# Varying a nanobody against Cmr5

The target is the CRISPR type III-B/RAMP module-associated protein Cmr5 from Tistrella.

Target sequence: MTTTPSLDMLRAKHAYEAVKTVTGAQLVDYKRAARQMPARVLTNGIGQALAMLMRDGADQAKPDEASKLLCCHLTRWLTDGATPHPFRLAAGEALIEQLIAGNQELFVWMQRETLAYLGWLKTFAEAGISAGEGGADEGK

Starting nanobody, numbered sequentially along the chain: QLQLVESGGGLVQAGGSMRLSCAASGSISDYLVGWHRQAPGKQRELVAAIYEELTLYDDSVKGRFTISRDNTKNTVYLQMNSLKVEDTAVYYCARPAGRSSSTFYWGQGTQVTVSS

Backbone model:
Amino acid sequence: MTTTPSLDMLRAKHAYEAVKTVTGAQLVDYKRAARQMPARVLTNGIGQALAMLMRDGADQAKPDEASKLLCCHLTRWLTDGATPHPFRLAAGEALIEQLIAGNQELFVWMQRETLAYLGWLKTFAEAGISAGEGGADEGK
Amino acid sequence: QLQLVESGGGLVQAGGSMRLSCAASGSISDYLVGWHRQAPGKQRELVAAIYEELTLYDDSVKGRFTISRDNTKNTVYLQMNSLKVEDTAVYYCARPAGRSSSTFYWGQGTQVTVSS
């Protein structure tokens, strides 16, 4: 008999797999981005926080790879990983447009899920998970 | 402060088995608990973790290691089968200080040495 996993177990599983894709060289910056994101969400709202993350990651002059990875991880959870969920969500920048056009219920759900999922990302990033070969030297 | 104490390490021949225990001074039932290892010259890595019914494993140990817990004893176990020389490391158990915390409570570690 198979037990259906709780949503929080799905968040943890998804976050674990996501952090495994972060190389040791990226890990210091990824941790910083993940630590800063909850405050951005609470201060600016989820839509603006995600838009800022997308812009920082796509900056042609100086792309922030940590922002790009974090944005990818958050949006994949919201669109694919948080199933079942009450909304049919678009990917990429269309997700932001959907949020702007959507009702308060969608906004509240996305914000709560992002914060819950960020907690797991932080936990696994601090646990020392990496994409394989030796992590970055963090210095002393 | 939560205290975590590892035991069960030692010397074992390749192909052998060993069970590690992590006894906690407080409740672990609502928290992620992980086994980590640090081999000489390498960074510490998460080997296995348990949260409720969810078990997670590093790819290098899948099928060989099993994490479990006994909430009545506040104890987490790591059953290690088919041990290889590359499993040689100090093994630590750890629990995050809180769900959103970036700090962990760590045990002091137990040495596992796998000889060929």

All structures and changes in binding here are computed predictions, not measurements.

## Trial 1: F104→W

In the nanobody's CDR3 loop, F104 rests against target E126 and A127. Against the template (the best design so far, initially the starting nanobody), F104→W likely wins on binding by a wide margin.

W104 keeps A127 and trades E126 for target T123. Its larger ring probably covers this stretch of helix more fully. The mutation joins the template.

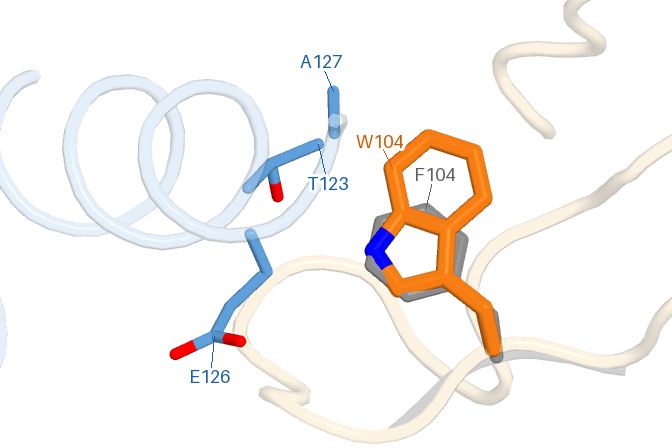
F104→W beside target T123, E126 and A127, with the old side chain gray, the new one orange and target residues blue. The close-ups each come from a single predicted structure, whose polar contacts are dashed; a bond that most other predictions lack is treated as absent in the text.

## Trial 2: D30→G

D30, in CDR1, has no stable contact with Cmr5. For predicted binding, D30→G versus the template is roughly a tie.

Glycine makes no lasting contact either, which may explain the indifference, although the salt bridge between binder R99 and target D8 disappears. The template keeps D30.

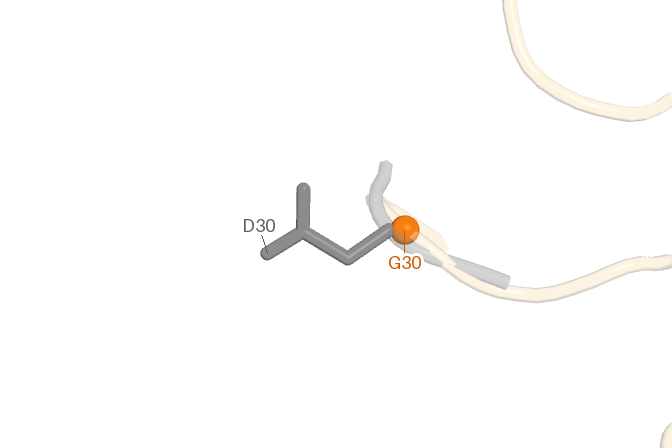
D30→G, with no target residue near enough to draw.

## Trial 3: Y57→L

Y57, in CDR2, hydrogen-bonds through its backbone to target Y16. Y57→L yields a binder expected to grip less firmly than the template.

L57 only grazes Y16, and the bond is gone. Leucine has the same backbone atoms, so the tyrosine ring may help hold them in position. Y57 stays.

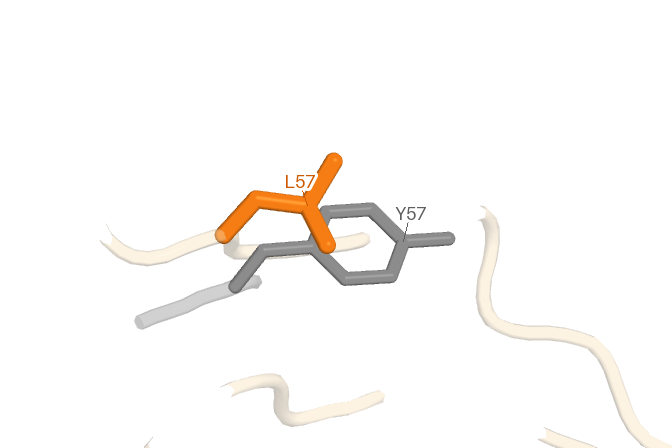
Y57→L, with no target residue within drawing range.

## Trial 4: R99→L

R99, in CDR3, forms a salt bridge with target D8 and a backbone hydrogen bond to target T123. Introduce R99→L and you get a decline in predicted binding.

Leucine gives up both to lie against target W120. Binder E52 and W104 also lose their respective contacts with target S6 and T123. The new hydrophobic contact apparently cannot repay these losses, and R99 remains.

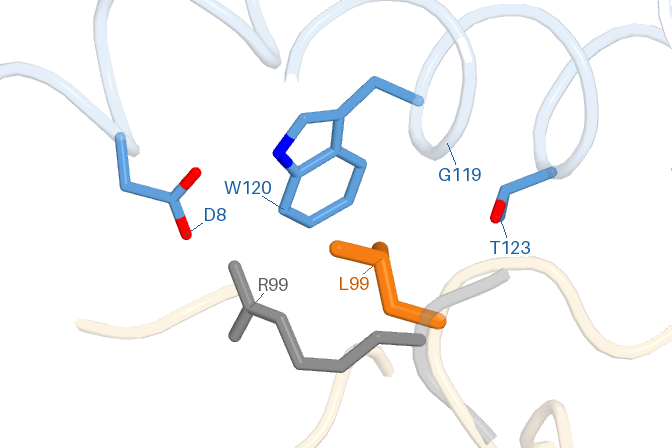
R99→L with target D8, G119, W120 and T123.

## Trial 5: E52→L

E52, in CDR2, hydrogen-bonds to target S6, touches M9 and sits near the similarly negative D8. The model estimates that E52→L boosts binding over the template.

L52 keeps the M9 contact, while the S6 bond goes and binder E53 leaves M9. Removing charge repulsion and placing a nonpolar group beside methionine plausibly outweigh those losses. L52 is carried forward.

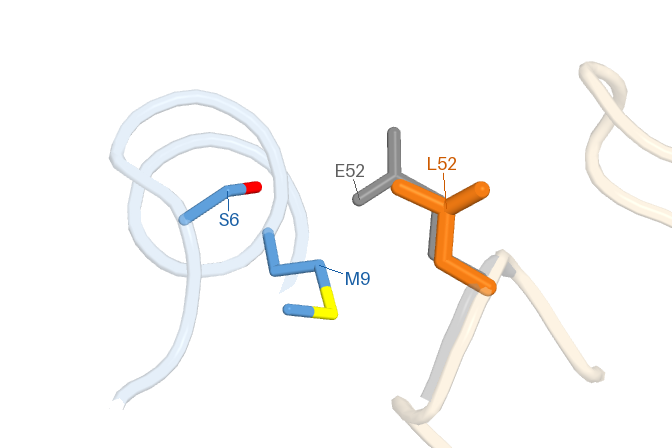
E52→L with target S6 and M9.

## Trial 6: L32→F

L32, in CDR1, nestles against target W120 and F124. Against the template, L32→F likely loses on binding.

F32 keeps both partners and adds target T123, but the nanobody shifts, and its S102 switches from packing against target E126 to hydrogen bonding. The ring may be too bulky for the original fit, so extra contacts need not help. L32 stays.

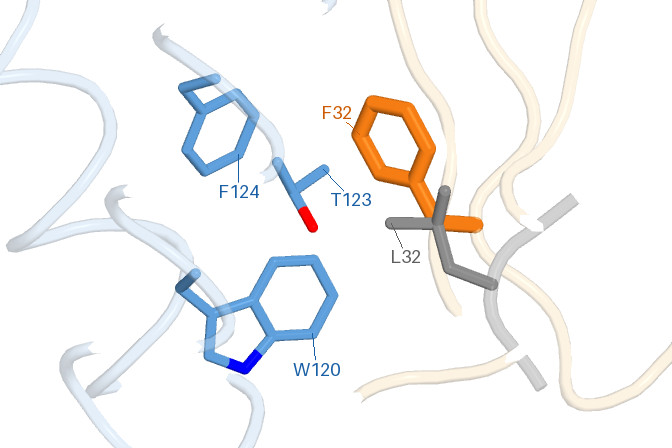
L32→F with target W120, T123 and F124.

## Trial 7: S100→F

S100, in CDR3, only brushes target G119 and K122. In S100→F versus the template, the predicted binding advantage goes to the variant.

F100 lies across target A116, G119 and W120 and makes a backbone hydrogen bond to K122. The small alanine and glycine probably leave room for a ring to settle against the helix. Elsewhere, binder S102 swaps packing for a hydrogen bond to target E126, binder R99 nears the positive target R11, and binder L46 leaves target Y16. F100 enters the template.

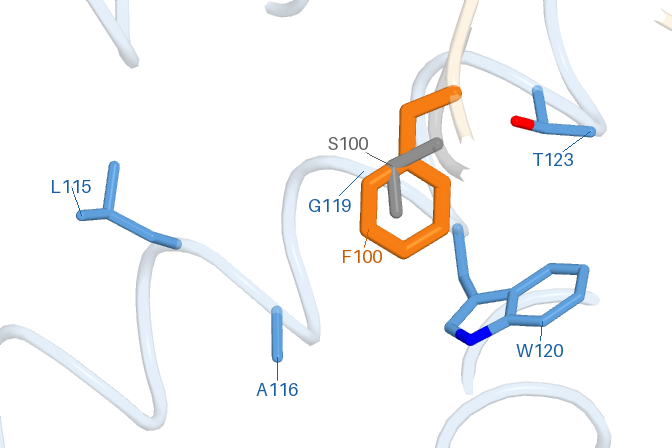
S100→F with target L115, A116, G119, W120 and T123.

## Trial 8: Y51→R

Y51, in CDR2, hydrogen-bonds to target D8 and packs against D8, M9 and W120. Y51→R yields a binder predicted to hold far less firmly than the template.

Arginine forms a salt bridge with D8 and retains W120, but loses M9. Binder L52 and L54 also part from target M9 and A12, respectively. A charge pair seems a poor substitute for the ring's packing. Y51 stays.

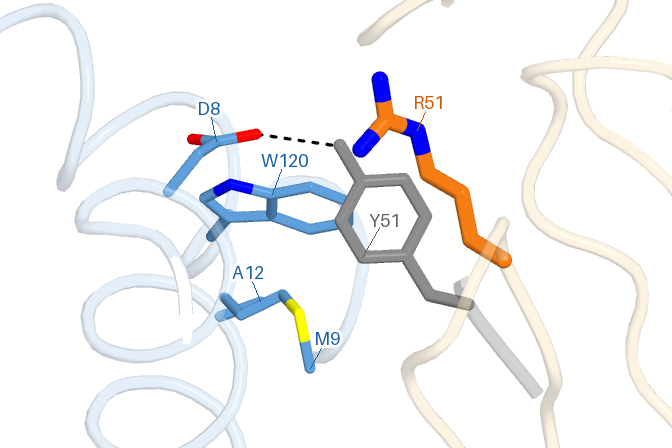
Y51→R with target D8, M9, A12 and W120.

## Trial 9: Y51→A

Alanine trims to a methyl group the binder side chain that spans target D8, M9 and W120. Introduce Y51→A and computed binding falls steeply.

A51 touches target W120 and F124 in a shifted pose, without the D8 bond. Binder H36 also loses its hydrogen bond to the backbone of target A127. The tyrosine thus appears to help seat the whole nanobody, and it is retained.

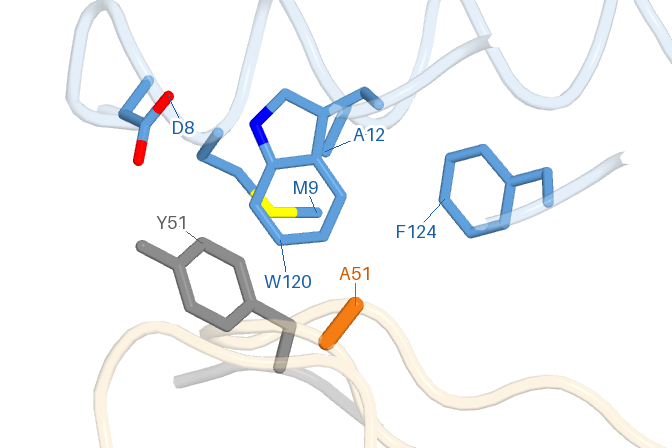
Y51→A with target D8, M9, A12, W120 and F124.

## Trial 10: Y51→K

Lysine puts a flexible, positive chain where binder Y51 bonds to target D8. The model estimates that Y51→K greatly diminishes binding.

K51 reaches target M9 and W120 but forms no salt bridge with D8. The pose moves, with binder E53 gaining target P5 and S6 while binder H36 and L46 lose their packing against target A127. A flexible chain probably cannot brace the interface as the ring does. The template is unchanged.

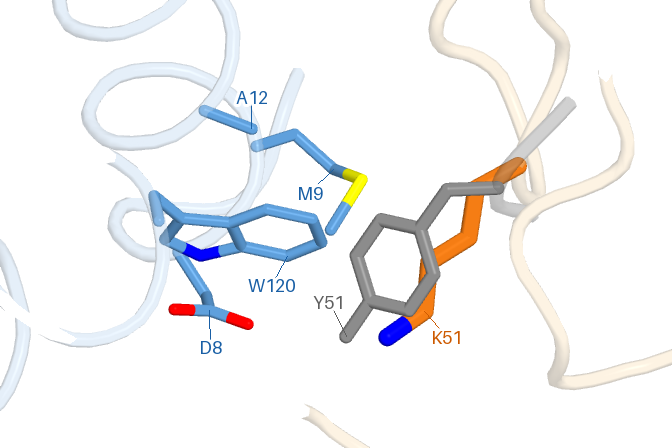
Y51→K with target D8, M9, A12 and W120.

## Trial 11: L56→F

L56, in CDR2, sits against target Y16 and F124. Set against the template, L56→F likely loses on binding.

F56 keeps both and reaches target A12, but binder L54 loses A12 and binder Y51 stops packing against target D8. The larger ring may crowd its neighbours. L56 stays.

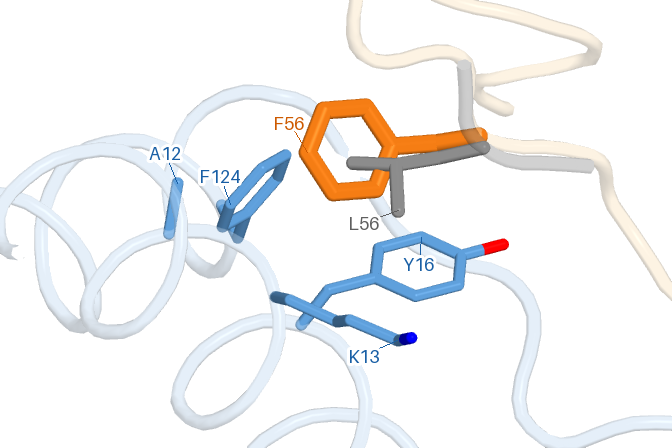
L56→F with target A12, K13, Y16 and F124.

## Trial 12: L56→K

Lysine brings a charge to where binder L56 meets the rings of target Y16 and F124. In L56→K versus the template, the template has a large advantage in predicted binding.

No reliable pose emerges, so the new contacts are unknown. Burying a charge in this hydrophobic patch, near target K13 and K20, is plausibly costly. The mutation is dropped.

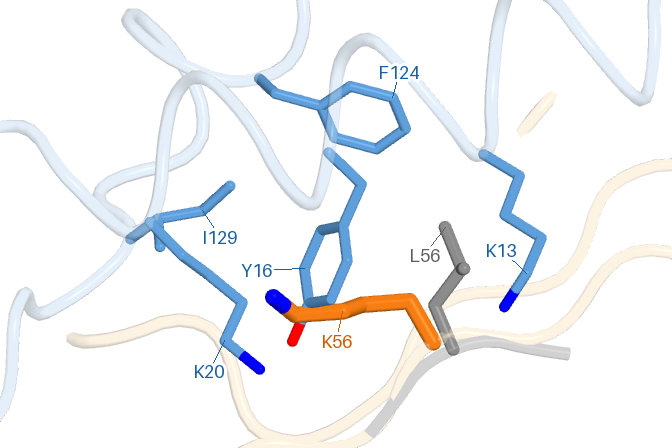
L56→K laid onto the template's pose, with target K13, Y16, K20, F124 and I129.

## Trial 13: Y51→G

Glycine removes the side chain with which binder Y51 contacts target D8, M9 and W120. Y51→G yields a binder expected to grip much more weakly than the template.

The variant cannot be placed on Cmr5 with confidence. Lost packing and a floppier loop may both contribute. Y51 remains.

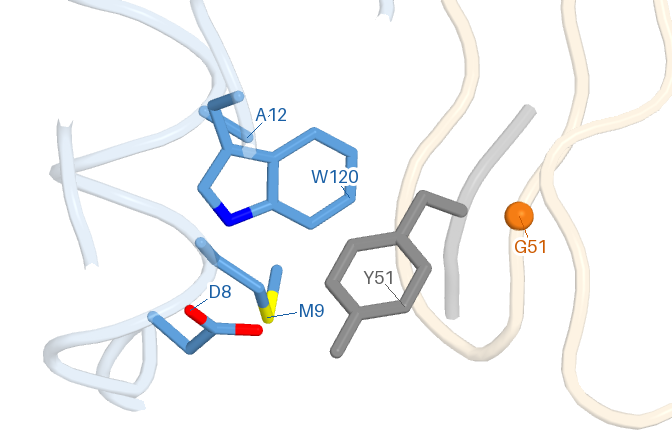
Y51→G with target D8, M9, A12 and W120.

## Trial 14: L54→E

L54, in CDR2, lies against target M9, A12 and K13. Introduce L54→E and the result is a sharp decline in modelled binding.

The variant's position is uncertain, so contacts cannot explain this. Glutamate could in principle pair with K13, but the site probably rewards nonpolar packing, including against lysine's hydrocarbon stem. L54 stays.

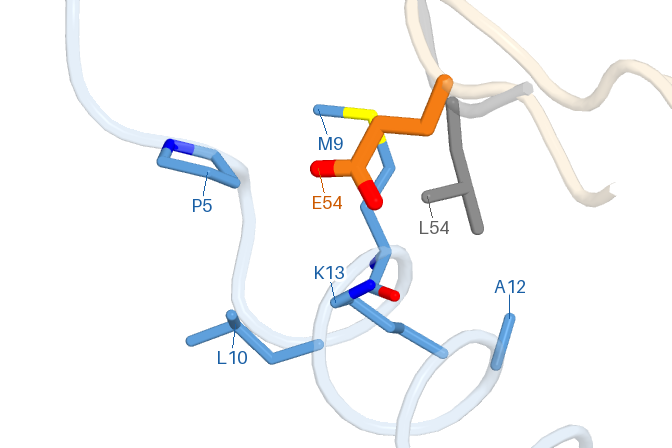
L54→E laid onto the template's pose, with target P5, M9, L10, A12 and K13.

## Trial 15: Y51→N

Asparagine offers a shorter hydrogen-bonding group where binder Y51 meets target D8, M9 and W120. The model estimates that Y51→N weakens binding substantially.

The pose shifts and N51 merely skims W120, while binder L52 and F100 lose target M9 and A116, respectively. Polarity without tyrosine's reach and flat surface seems insufficient. The template keeps Y51.

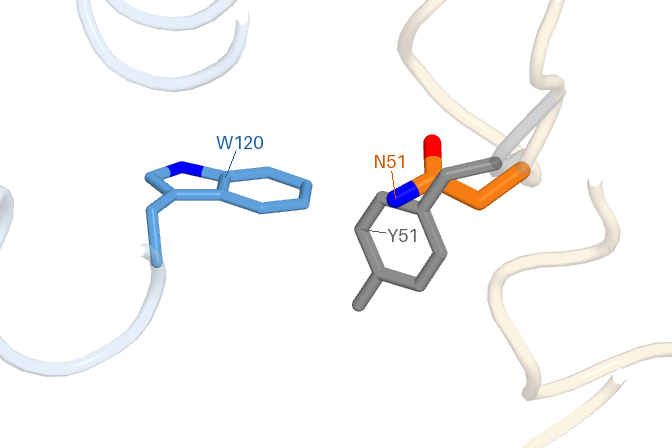
Y51→N with target W120, the template laid onto the variant's pose.

## Trial 16: R99→V

Binder R99 now pairs with target D8 while lying near the like-charged target R11. Against the template, R99→V likely comes off worse on binding.

Valine finds no stable partner, and binder F100 loses target A116. The salt bridge appears worth more than relief from repulsion, though its loss in trial 2 carries no clear cost, so arginine may also support neighbouring contacts. R99 stays.

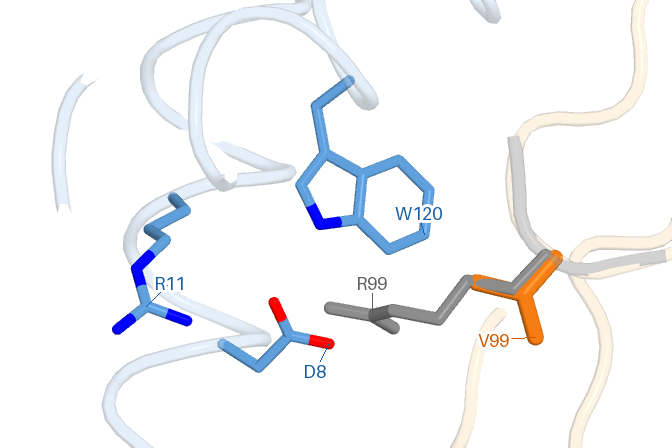
R99→V with target D8, R11 and W120.

## Trial 17: L56→G

Glycine strips away the side chain that binder L56 presents to target Y16 and F124. For L56→G versus the template, predicted binding strongly favors the template.

G56 scarcely reaches Y16, and binder L32, H36 and Y51 lose packing against target W120, A127 and D8, respectively. Leucine probably steadies the interface well beyond its own contacts, and it is kept.

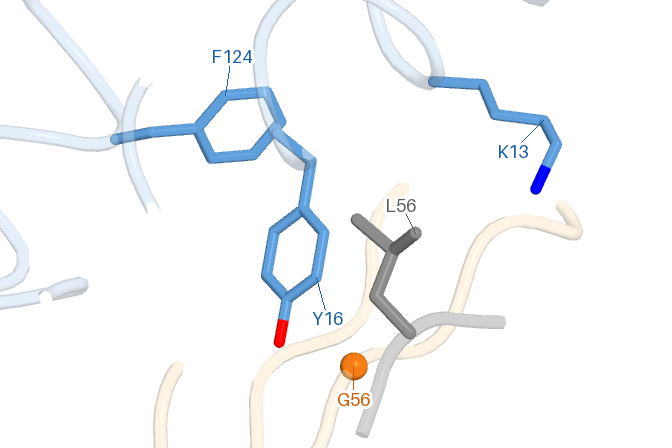
L56→G with target K13, Y16 and F124.

## What Cmr5 wants from a binder

The best design overall comes from trial 7 and carries F104→W, E52→L and S100→F. It is predicted to bind far better than the starting nanobody, with a confidently modelled interface.

Final sequence: QLQLVESGGGLVQAGGSMRLSCAASGSISDYLVGWHRQAPGKQRELVAAIYLELTLYDDSVKGRFTISRDNTKNTVYLQMNSLKVEDTAVYYCARPAGRFSSTWYWGQGTQVTVSS

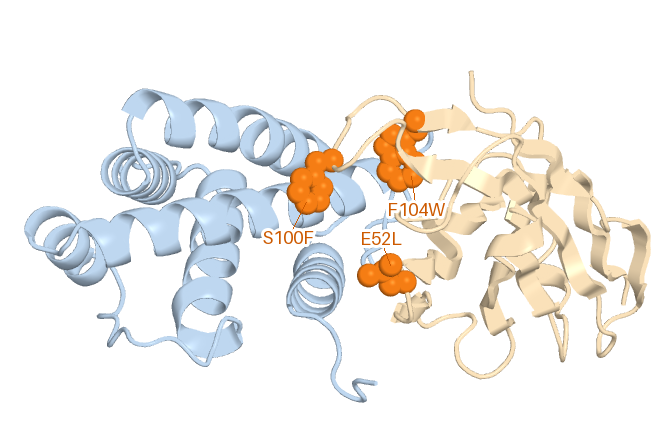
The final complex, with Cmr5 pale blue, the nanobody pale orange and side chains that differ from the start as orange spheres.

The predictions favor large aromatic side chains in CDR3: F100 over target A116, G119 and W120, and W104 against target T123 and A127. In CDR2 they favor Y51, which combines a hydrogen bond to target D8 with packing against M9 and W120; every replacement tried fares far worse. Leucine is preferred at binder positions 32, 52, 54 and 56, covering target M9, A12, Y16, W120 and F124. Arginine, paired with target D8, is preferred at binder position 99, and tyrosine at 57.

The predictions disfavor charge at binder positions 51, 52, 54 and 56, shrinking 51 or 56, enlarging 32 or 56 to phenylalanine, and replacing R99 with an aliphatic residue. Overall, they favor nonpolar side chains sized to the available space, with polar partners for target D8.